Fitting a nanobody to an SCP2 domain

A methionine on a target helix, next to a phenylalanine, lies against several side chains of the starting nanobody. The target is an SCP2 domain-containing protein from Gammaproteobacteria, possibly just one domain of it. Every structure and binding outcome here comes from prediction, not measurement.

Target sequence: MENNLDFTKDSILNRLETRVGSIDPIHGSINLIITDFANFHISDETGANHVDCNDKEADCTISVDLDIFKNIINKETTGMVAFMQGQLKVEGDMSYAMKLGELLN

Starting nanobody: QVKLEESGGGLVQAGGSLRLSCAASGRTSSIAAAGWFRQTPGKERELVAAILVATDLTHYADSVKGRFTISRDNAKSTVYLQMNSLKPEDTAVYYCAAVDGRRNTRYWGPGTQVTVSS

This is the structural model for those sequences.
Amino acid sequence: MENNLDFTKDSILNRLETRVGSIDPIHGSINLIITDFANFHISDETGANHVDCNDKEADCTISVDLDIFKNIINKETTGMVAFMQGQLKVEGDMSYAMKLGELLN
Amino acid sequence: QVKLEESGGGLVQAGGSLRLSCAASGRTSSIAAAGWFRQTPGKERELVAAILVATDLTHYADSVKGRFTISRDNAKSTVYLQMNSLKPEDTAVYYCAAVDGRRNTRYWGPGTQVTVSS
Repeated sequence: MENNLDFTKDSILNRLETRVGSIDPIHGSINLIITDFANFHISDETGANHVDCNDKEADCTISVDLDIFKNIINKETTGMVAFMQGQLKVEGDMSYAMKLGELLN
Repeated sequence: QVKLEESGGGLVQAGGSLRLSCAASGRTSSIAAAGWFRQTPGKERELVAAILVATDLTHYADSVKGRFTISRDNAKSTVYLQMNSLKPEDTAVYYCAAVDGRRNTRYWGPGTQVTVSS
């Protein structure tokens, strides 16, 4: 169900949780901040990839507004385009931003 | 800080080619991505092409796919835009941009004019 469904905290969490189970441990952590909407922290600190909804320190912190996030998920733009346009901010190790892109696709 | 300088712009007839260069100097080690924007009077800058430094993954605007190629020479800290099969619609000021992945800062060059005559 990847079409025009409403974007809610729970729907995004479900998508992330499903995707983290389909990939090898990321060996690090990603903090996704959807500004004024929700936070998601992805890590393998317990031995496997998992997601929680807390804003925590990470090897890579990604900040994006909800509207831009929706455009990326709906494939109306890409994370790379958003990054170049200043619509998406990355702090820390950029390699994890690429891994997040894979998780969301 | 990072300084960007474009070169290679000019006047060319439709169907012709130009190669733009963007030389980066300063603290370039944390640059995560670079690319080219263009702007015509009265319009916002549009992203034409971009490249990620770590992987050389590229992106192109639909209007230039198949005609433009972005590349880079890491040893020279230089990004190129090869523009083939140019059209009058490609006439614009072309700006090089670089994004610092650690500071989340976008740097711009001063721009170079490309004019395609019919």

Numbering runs sequentially along each chain, without an antibody scheme. The target offers a greasy helical surface (Met80, Val81, Phe83, Met84, Met94, Met98) beside a short strand (Lys89 to Glu91). All substitutions are in the binder, and each design is compared with its parent, the best design so far.

1. Problem: State how Gly35Asp and Ala50Ser alter the predicted interaction with the target. Solution: It is greatly diminished, with no reliable pose. In the parent, Gly35 of CDR1 grazes target Met84 and Ala50 of CDR2 rests against it. A charge and a hydroxyl probably suit this greasy spot poorly. The starting design remains the parent.

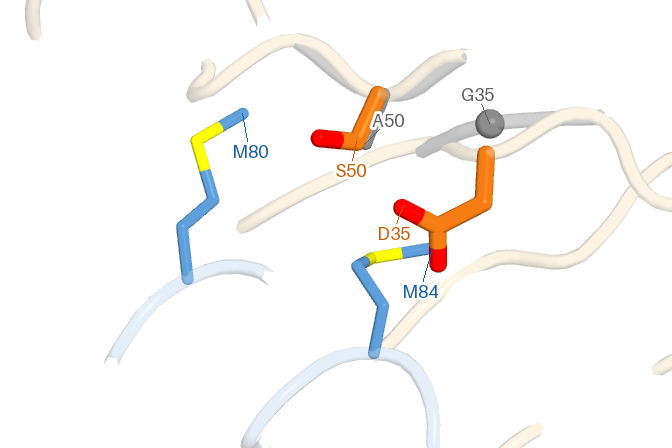
Gly35Asp and Ala50Ser, overlaid on the parent's pose near target Met80 and Met84, with old side chains gray, new ones orange and target residues blue. Only one of the repeated predictions is pictured each time, with dashes for its possible hydrogen bonds; the text follows the consensus of the predictions, so the two can differ.

2. Problem: Which direction does predicted affinity move with Ala50Leu and Val99Ile? Solution: Sharply downward, and the model cannot place the binder with confidence. Ala50 and CDR3's Val99 both meet target Met84 in the parent, and Val99 also meets Phe83. The replacements are still hydrophobic, so added bulk is the likely trouble.

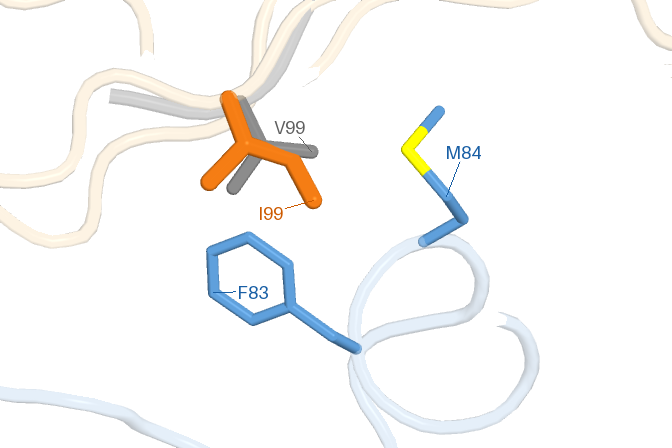
Val99Ile, overlaid on the parent's pose beside target Phe83 and Met84.

3. Problem: Assess whether Ala50Ile and Asn104Gly damage predicted binding. Solution: They do; it suffers. Ile50 reaches target Val81 as well as Met84, but the binder shifts and its framework Leu47 loses both. In CDR3, Gly104 gives up the asparagine's contact with target Lys89 and its hydrogen bond to the Val90 backbone. Either substitution could be responsible, and neither is kept.

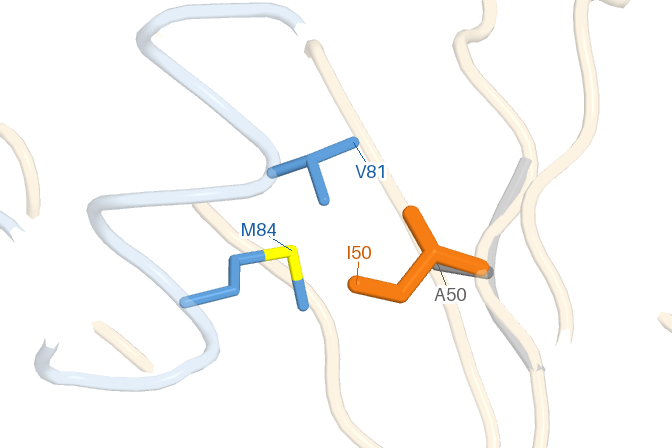
Ala50Ile near target Val81 and Met84, with the parent overlaid on the new pose.

4. Problem: Predicted gain, loss or no change from Leu57Tyr and Ala97Trp? Solution: A large loss, with no dependable pose. The parent's Leu57 (CDR2) only brushes target Met80, and its Ala97 (CDR3) only brushes Met84. A light contact need not mean there is room for an aromatic ring.

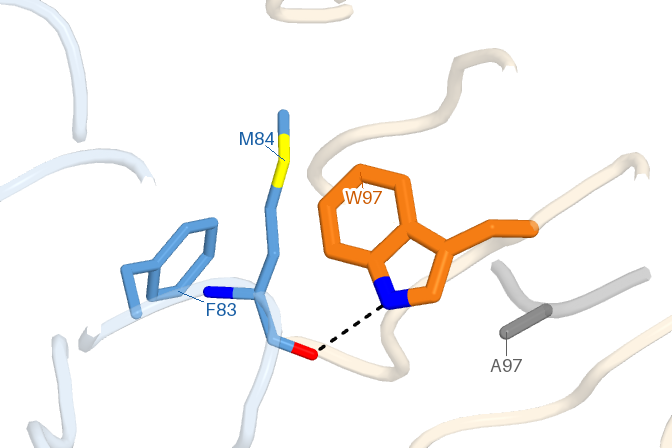
Ala97Trp beside target Phe83 and Met84.

5. Problem: What happens to predicted affinity when Thr55Ser and Thr105Ala are introduced? Solution: It holds about steady. Ser55 in CDR2 loses the threonine's contact with target Met98, while CDR3 position 105 has no lasting contact either way. Binder Arg106 trades a hydrogen bond to the target's Gln85 backbone for one to Phe83. The small changes may balance, and the parent stays.

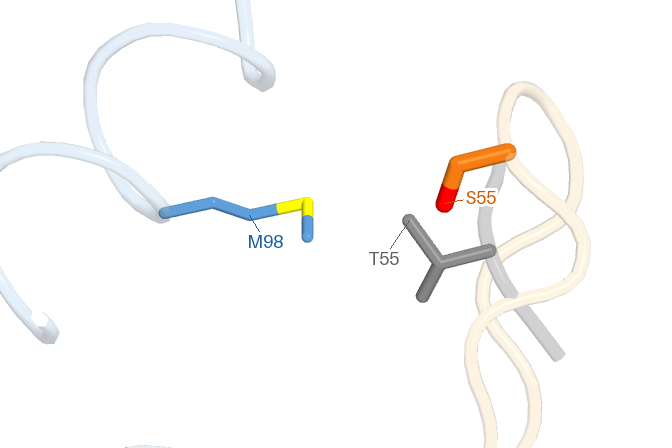
Thr55Ser beside target Met98.

6. Problem: Are Gly35Asn and Leu52Tyr likely to strengthen binding? Solution: No, they are predicted to weaken it greatly, leaving no convincing pose. CDR2's Leu52 lies against target Met80 and Met98 in the parent, where a larger, hydroxyl-tipped ring may fit badly. Asn35 could also crowd target Met84, which glycine merely skims.

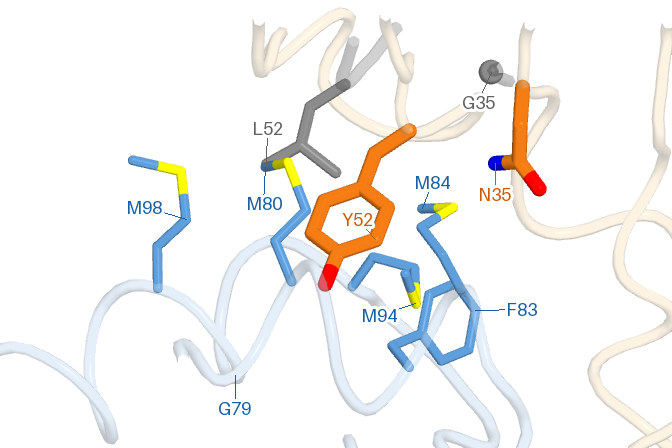
Gly35Asn and Leu52Tyr among target Met80, Phe83, Met84, Met94 and Met98.

7. Problem: State how Ala50Ile, Thr58Phe and Gly101Asp alter the modelled interaction. Solution: It is greatly diminished, and no trustworthy pose emerges. In the parent, Thr58 of CDR2 has no stable target contact, and Gly101 of CDR3 grazes target Val90 and Glu91. Asp101 might repel that glutamate, while Ile50 again adds bulk by target Met84.

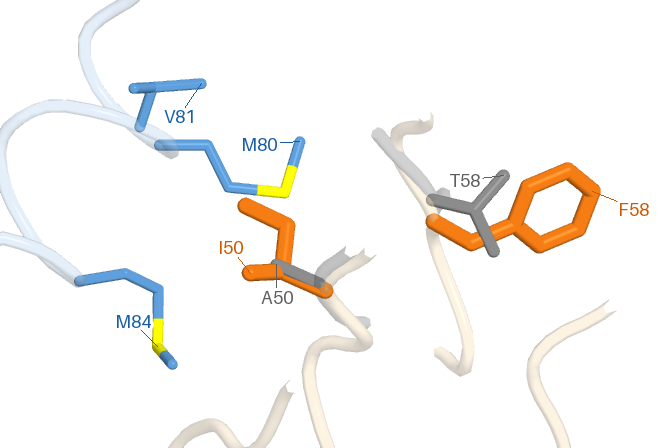
Ala50Ile and Thr58Phe near target Met80, Val81 and Met84.

8. Problem: Which direction does computed affinity move with Ala33Gly and Gly101Asn? Solution: Upward. Asn101 hydrogen-bonds to the backbone of target Val90 and Gly92, which glycine did not. Gly33 in CDR1 eases off target Phe83, while binder Leu52 gains contact with Phe83 and Met94. Both the new bonds and the freed space may help. This design becomes the parent.

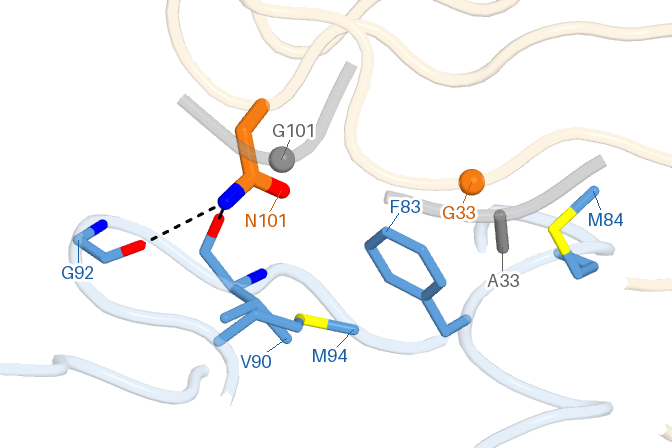
Ala33Gly and Gly101Asn near target Phe83, Met84, Val90 and Gly92.

9. Problem: Assess whether Asn101Thr and Asn104Val damage predicted binding. Solution: They don't; it improves greatly. Thr101 gives up the hydrogen bond to target Val90 but nestles against Val90 and Phe83, bonding to the Gly92 backbone through its own backbone and its hydroxyl. Threonine's mix of methyl and hydroxyl seems suited to this boundary between greasy side chains and exposed backbone. Val104 keeps contact with target Lys89 and adds Glu91, presumably along their carbon stems. Both substitutions pass into the new parent.

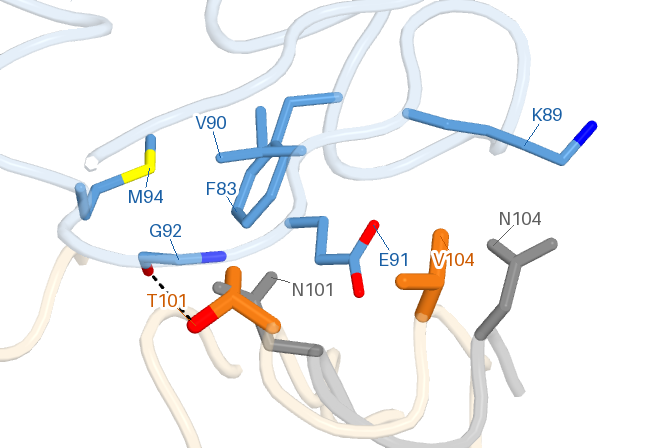
Asn101Thr and Asn104Val near target Phe83, Lys89, Val90, Glu91 and Gly92.

10. Problem: Predicted gain, loss or no change from Ala54Leu, Thr55Asn and Leu57Ala? Solution: Gain. In CDR2, Leu54 reaches target Ser95 and Met98, where alanine made no steady contact. Asn55 keeps the contact with Met98, and Ala57 largely withdraws from target Met80. The added hydrophobic cover plausibly helps, though no substitution is tested alone. All three carry forward.

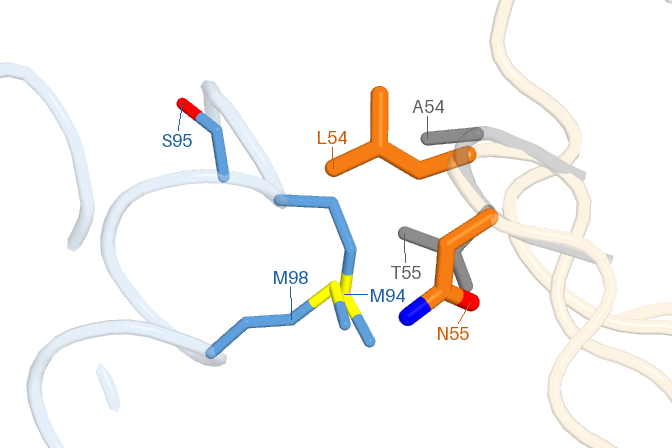
Ala54Leu and Thr55Asn beside target Met94, Ser95 and Met98.

11. Problem: What happens to expected affinity with Ala50Trp and Thr101Lys? Solution: It falls steeply, and the model finds no secure pose. Tryptophan is probably too large for alanine's place against target Met84. Lysine puts a long, charged chain where threonine fits against target Phe83 and Val90, and lacks the hydroxyl that bonds to Gly92.

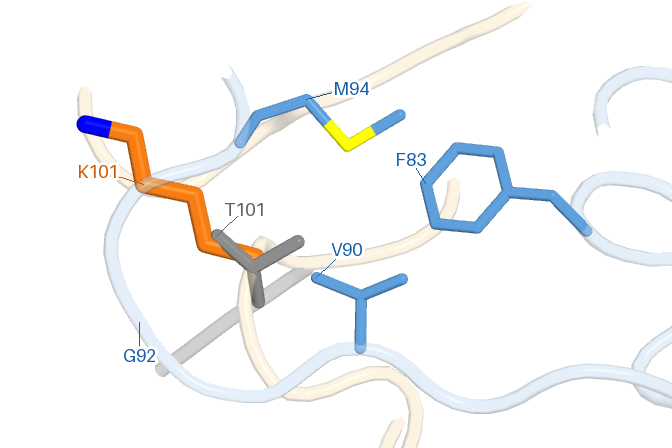
Thr101Lys, overlaid on the parent's pose near target Phe83, Val90, Gly92 and Met94.

12. Problem: Are Leu52Lys and Thr101Ser likely to strengthen binding? Solution: No, the prediction is much weaker binding, in a shifted pose. Lys52 keeps target Met80 but loses Phe83, perhaps because a charge sits poorly there. Ser101 meets target Met94 instead of Phe83, Val90 and Gly92, and binder Leu47 and Ala50 come away from target Met84.

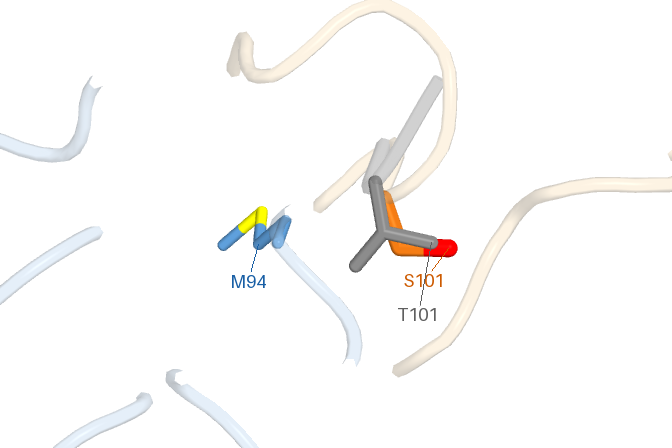
Thr101Ser near target Met94, with the parent overlaid on the new pose.

13. Problem: State how Gly33Ala, Leu54Ser and Thr101Ser alter the predicted interaction. Solution: It is greatly diminished. Ala33 restores contact with target Phe83, but Ser54 loses Ser95 and Met98, and binder Asn55 also leaves Met98. Ser101 still touches target Phe83 and Val90, yet its hydrogen bonds move from Gly92 to Val90. The uncovered methionine and the altered bonding may both contribute.

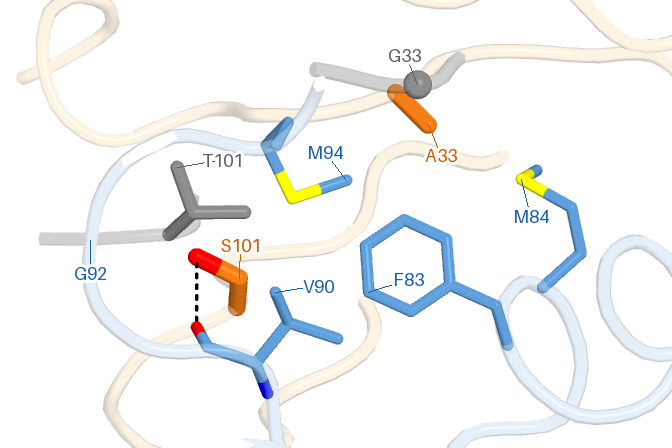
Gly33Ala and Thr101Ser near target Phe83, Met84, Val90 and Gly92.

14. Problem: Which direction does modelled affinity move with Leu52Phe, Val99Leu and Val104Leu? Solution: Far downward. Phe52 trades target Phe83 for Val81, Leu99 adds Met80, and Leu104 leaves Lys89 for Val90 and Met94. The binder shifts, separating its Ala50 from target Met84 and its Ala32 from Met94. The larger side chains appear to find new partners at the expense of the overall fit.

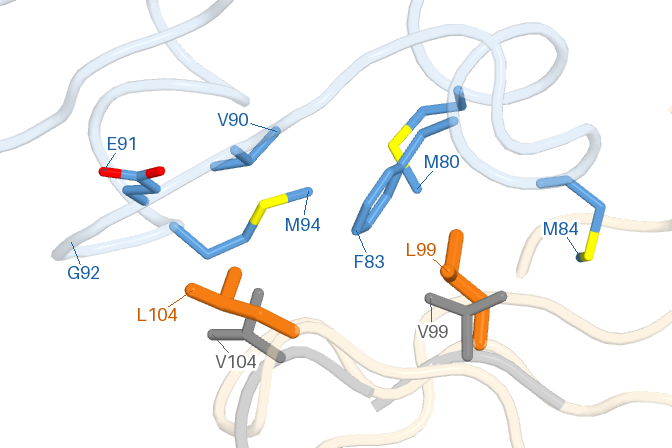
Val99Leu and Val104Leu near target Met80, Phe83, Met84, Val90 and Met94, with the parent overlaid on the new pose.

15. Problem: Assess whether Ala32Phe, Ile51Trp and Leu52Val damage computed binding. Solution: They do; it suffers badly, and the pose becomes uncertain. In the parent, CDR1's Ala32 touches target Met94 and CDR2's Ile51 skims Met80. Large rings could distort these loops, while valine may be too short to span target Met80 and Phe83 as Leu52 does.

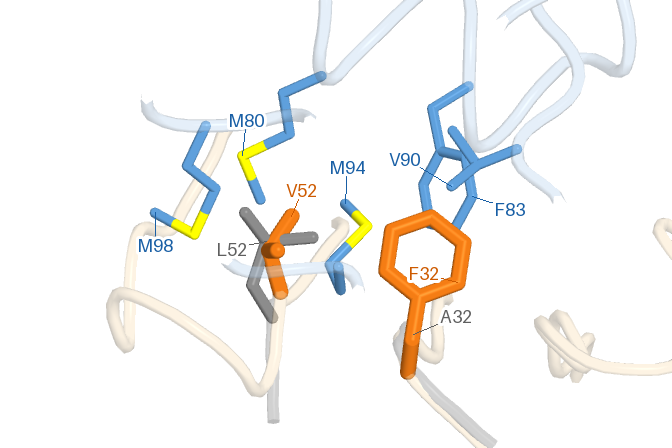
Ala32Phe and Leu52Val, overlaid on the parent's pose near target Met80, Phe83 and Met94.

16. Problem: Predicted gain, loss or no change from Gly33Ile, Leu52Ile and His59Leu? Solution: A large loss, without a credible pose. Ile33 adds bulk where glycine grazes target Phe83 and Met84. Ile52 branches earlier than leucine, and Leu59 removes the CDR2 ring that lies on target Met80 and Val81. All are hydrophobic, which suggests that shape matters too.

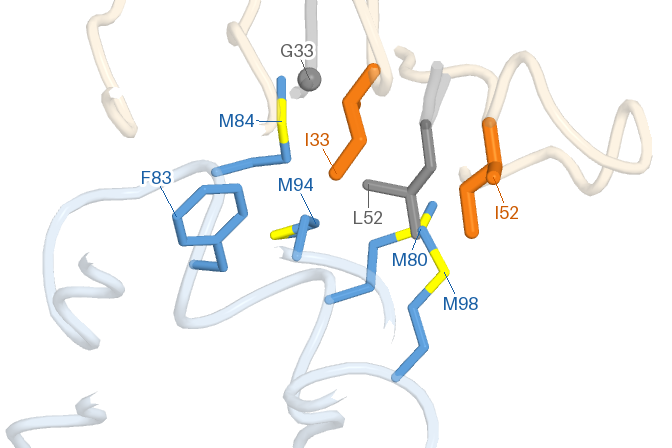
Gly33Ile and Leu52Ile near target Met80, Phe83 and Met84.

17. Problem: What happens to predicted affinity with Ala32Tyr and Thr101Val? Solution: It falls. Tyr32 touches target Met94, as alanine does. Val101 retains the packing on target Phe83 and Val90 and the backbone-to-backbone bond with Gly92, but has no hydroxyl for the side-chain bond. That loss is a plausible cause, although the tyrosine may share the blame. The parent stays.

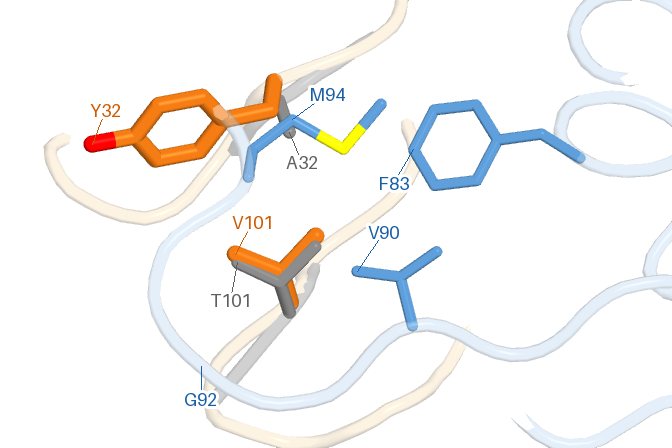
Ala32Tyr and Thr101Val near target Phe83, Val90, Gly92 and Met94.

The best overall is design 10, which differs from the start by Ala33Gly, Ala54Leu, Thr55Asn, Leu57Ala, Gly101Thr and Asn104Val. It is predicted to bind far better, with a confidently modelled interface.

Final nanobody: QVKLEESGGGLVQAGGSLRLSCAASGRTSSIAGAGWFRQTPGKERELVAAILVLNDATHYADSVKGRFTISRDNAKSTVYLQMNSLKPEDTAVYYCAAVDTRRVTRYWGPGTQVTVSS

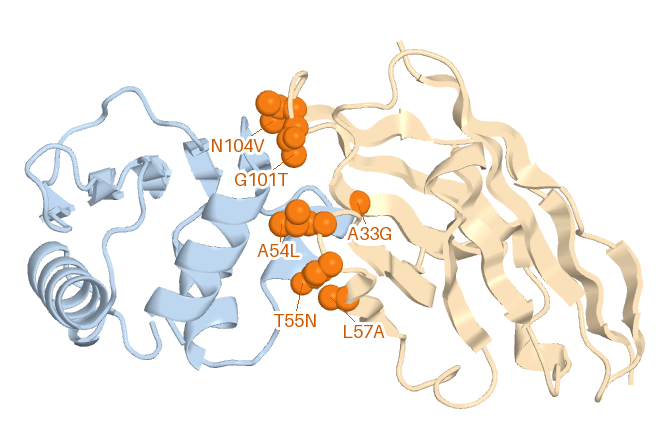
The final complex, with the target pale blue, the binder pale orange and side chains that differ from the start as orange spheres.

What does this target want from a binder? Because substitutions always come in groups, each preference is an inference. On the helical surface, the predictions favor closely fitted, mostly nonpolar side chains: binder Leu47, Ala50 and Val99 around target Met84, Leu52 across Met80 and Phe83, and His59 on Met80 and Val81. Binder Ala32 covers target Met94, and Leu54 and Asn55 cover Met98.

Along the strand, they favor binder Thr101, which both packs and hydrogen-bonds to target Gly92, and compact Val104 against Lys89 and Glu91. Binder Arg106 supplies hydrogen bonds to the backbone of target Met84 and Gln85.

The predictions disfavor added bulk at binder positions 32, 33, 35, 50, 97 and 99, and charge at 35, 52 or 101. Every design that replaces Ala50, Leu52 or Thr101 fares worse, even when the new side chain closely resembles the old.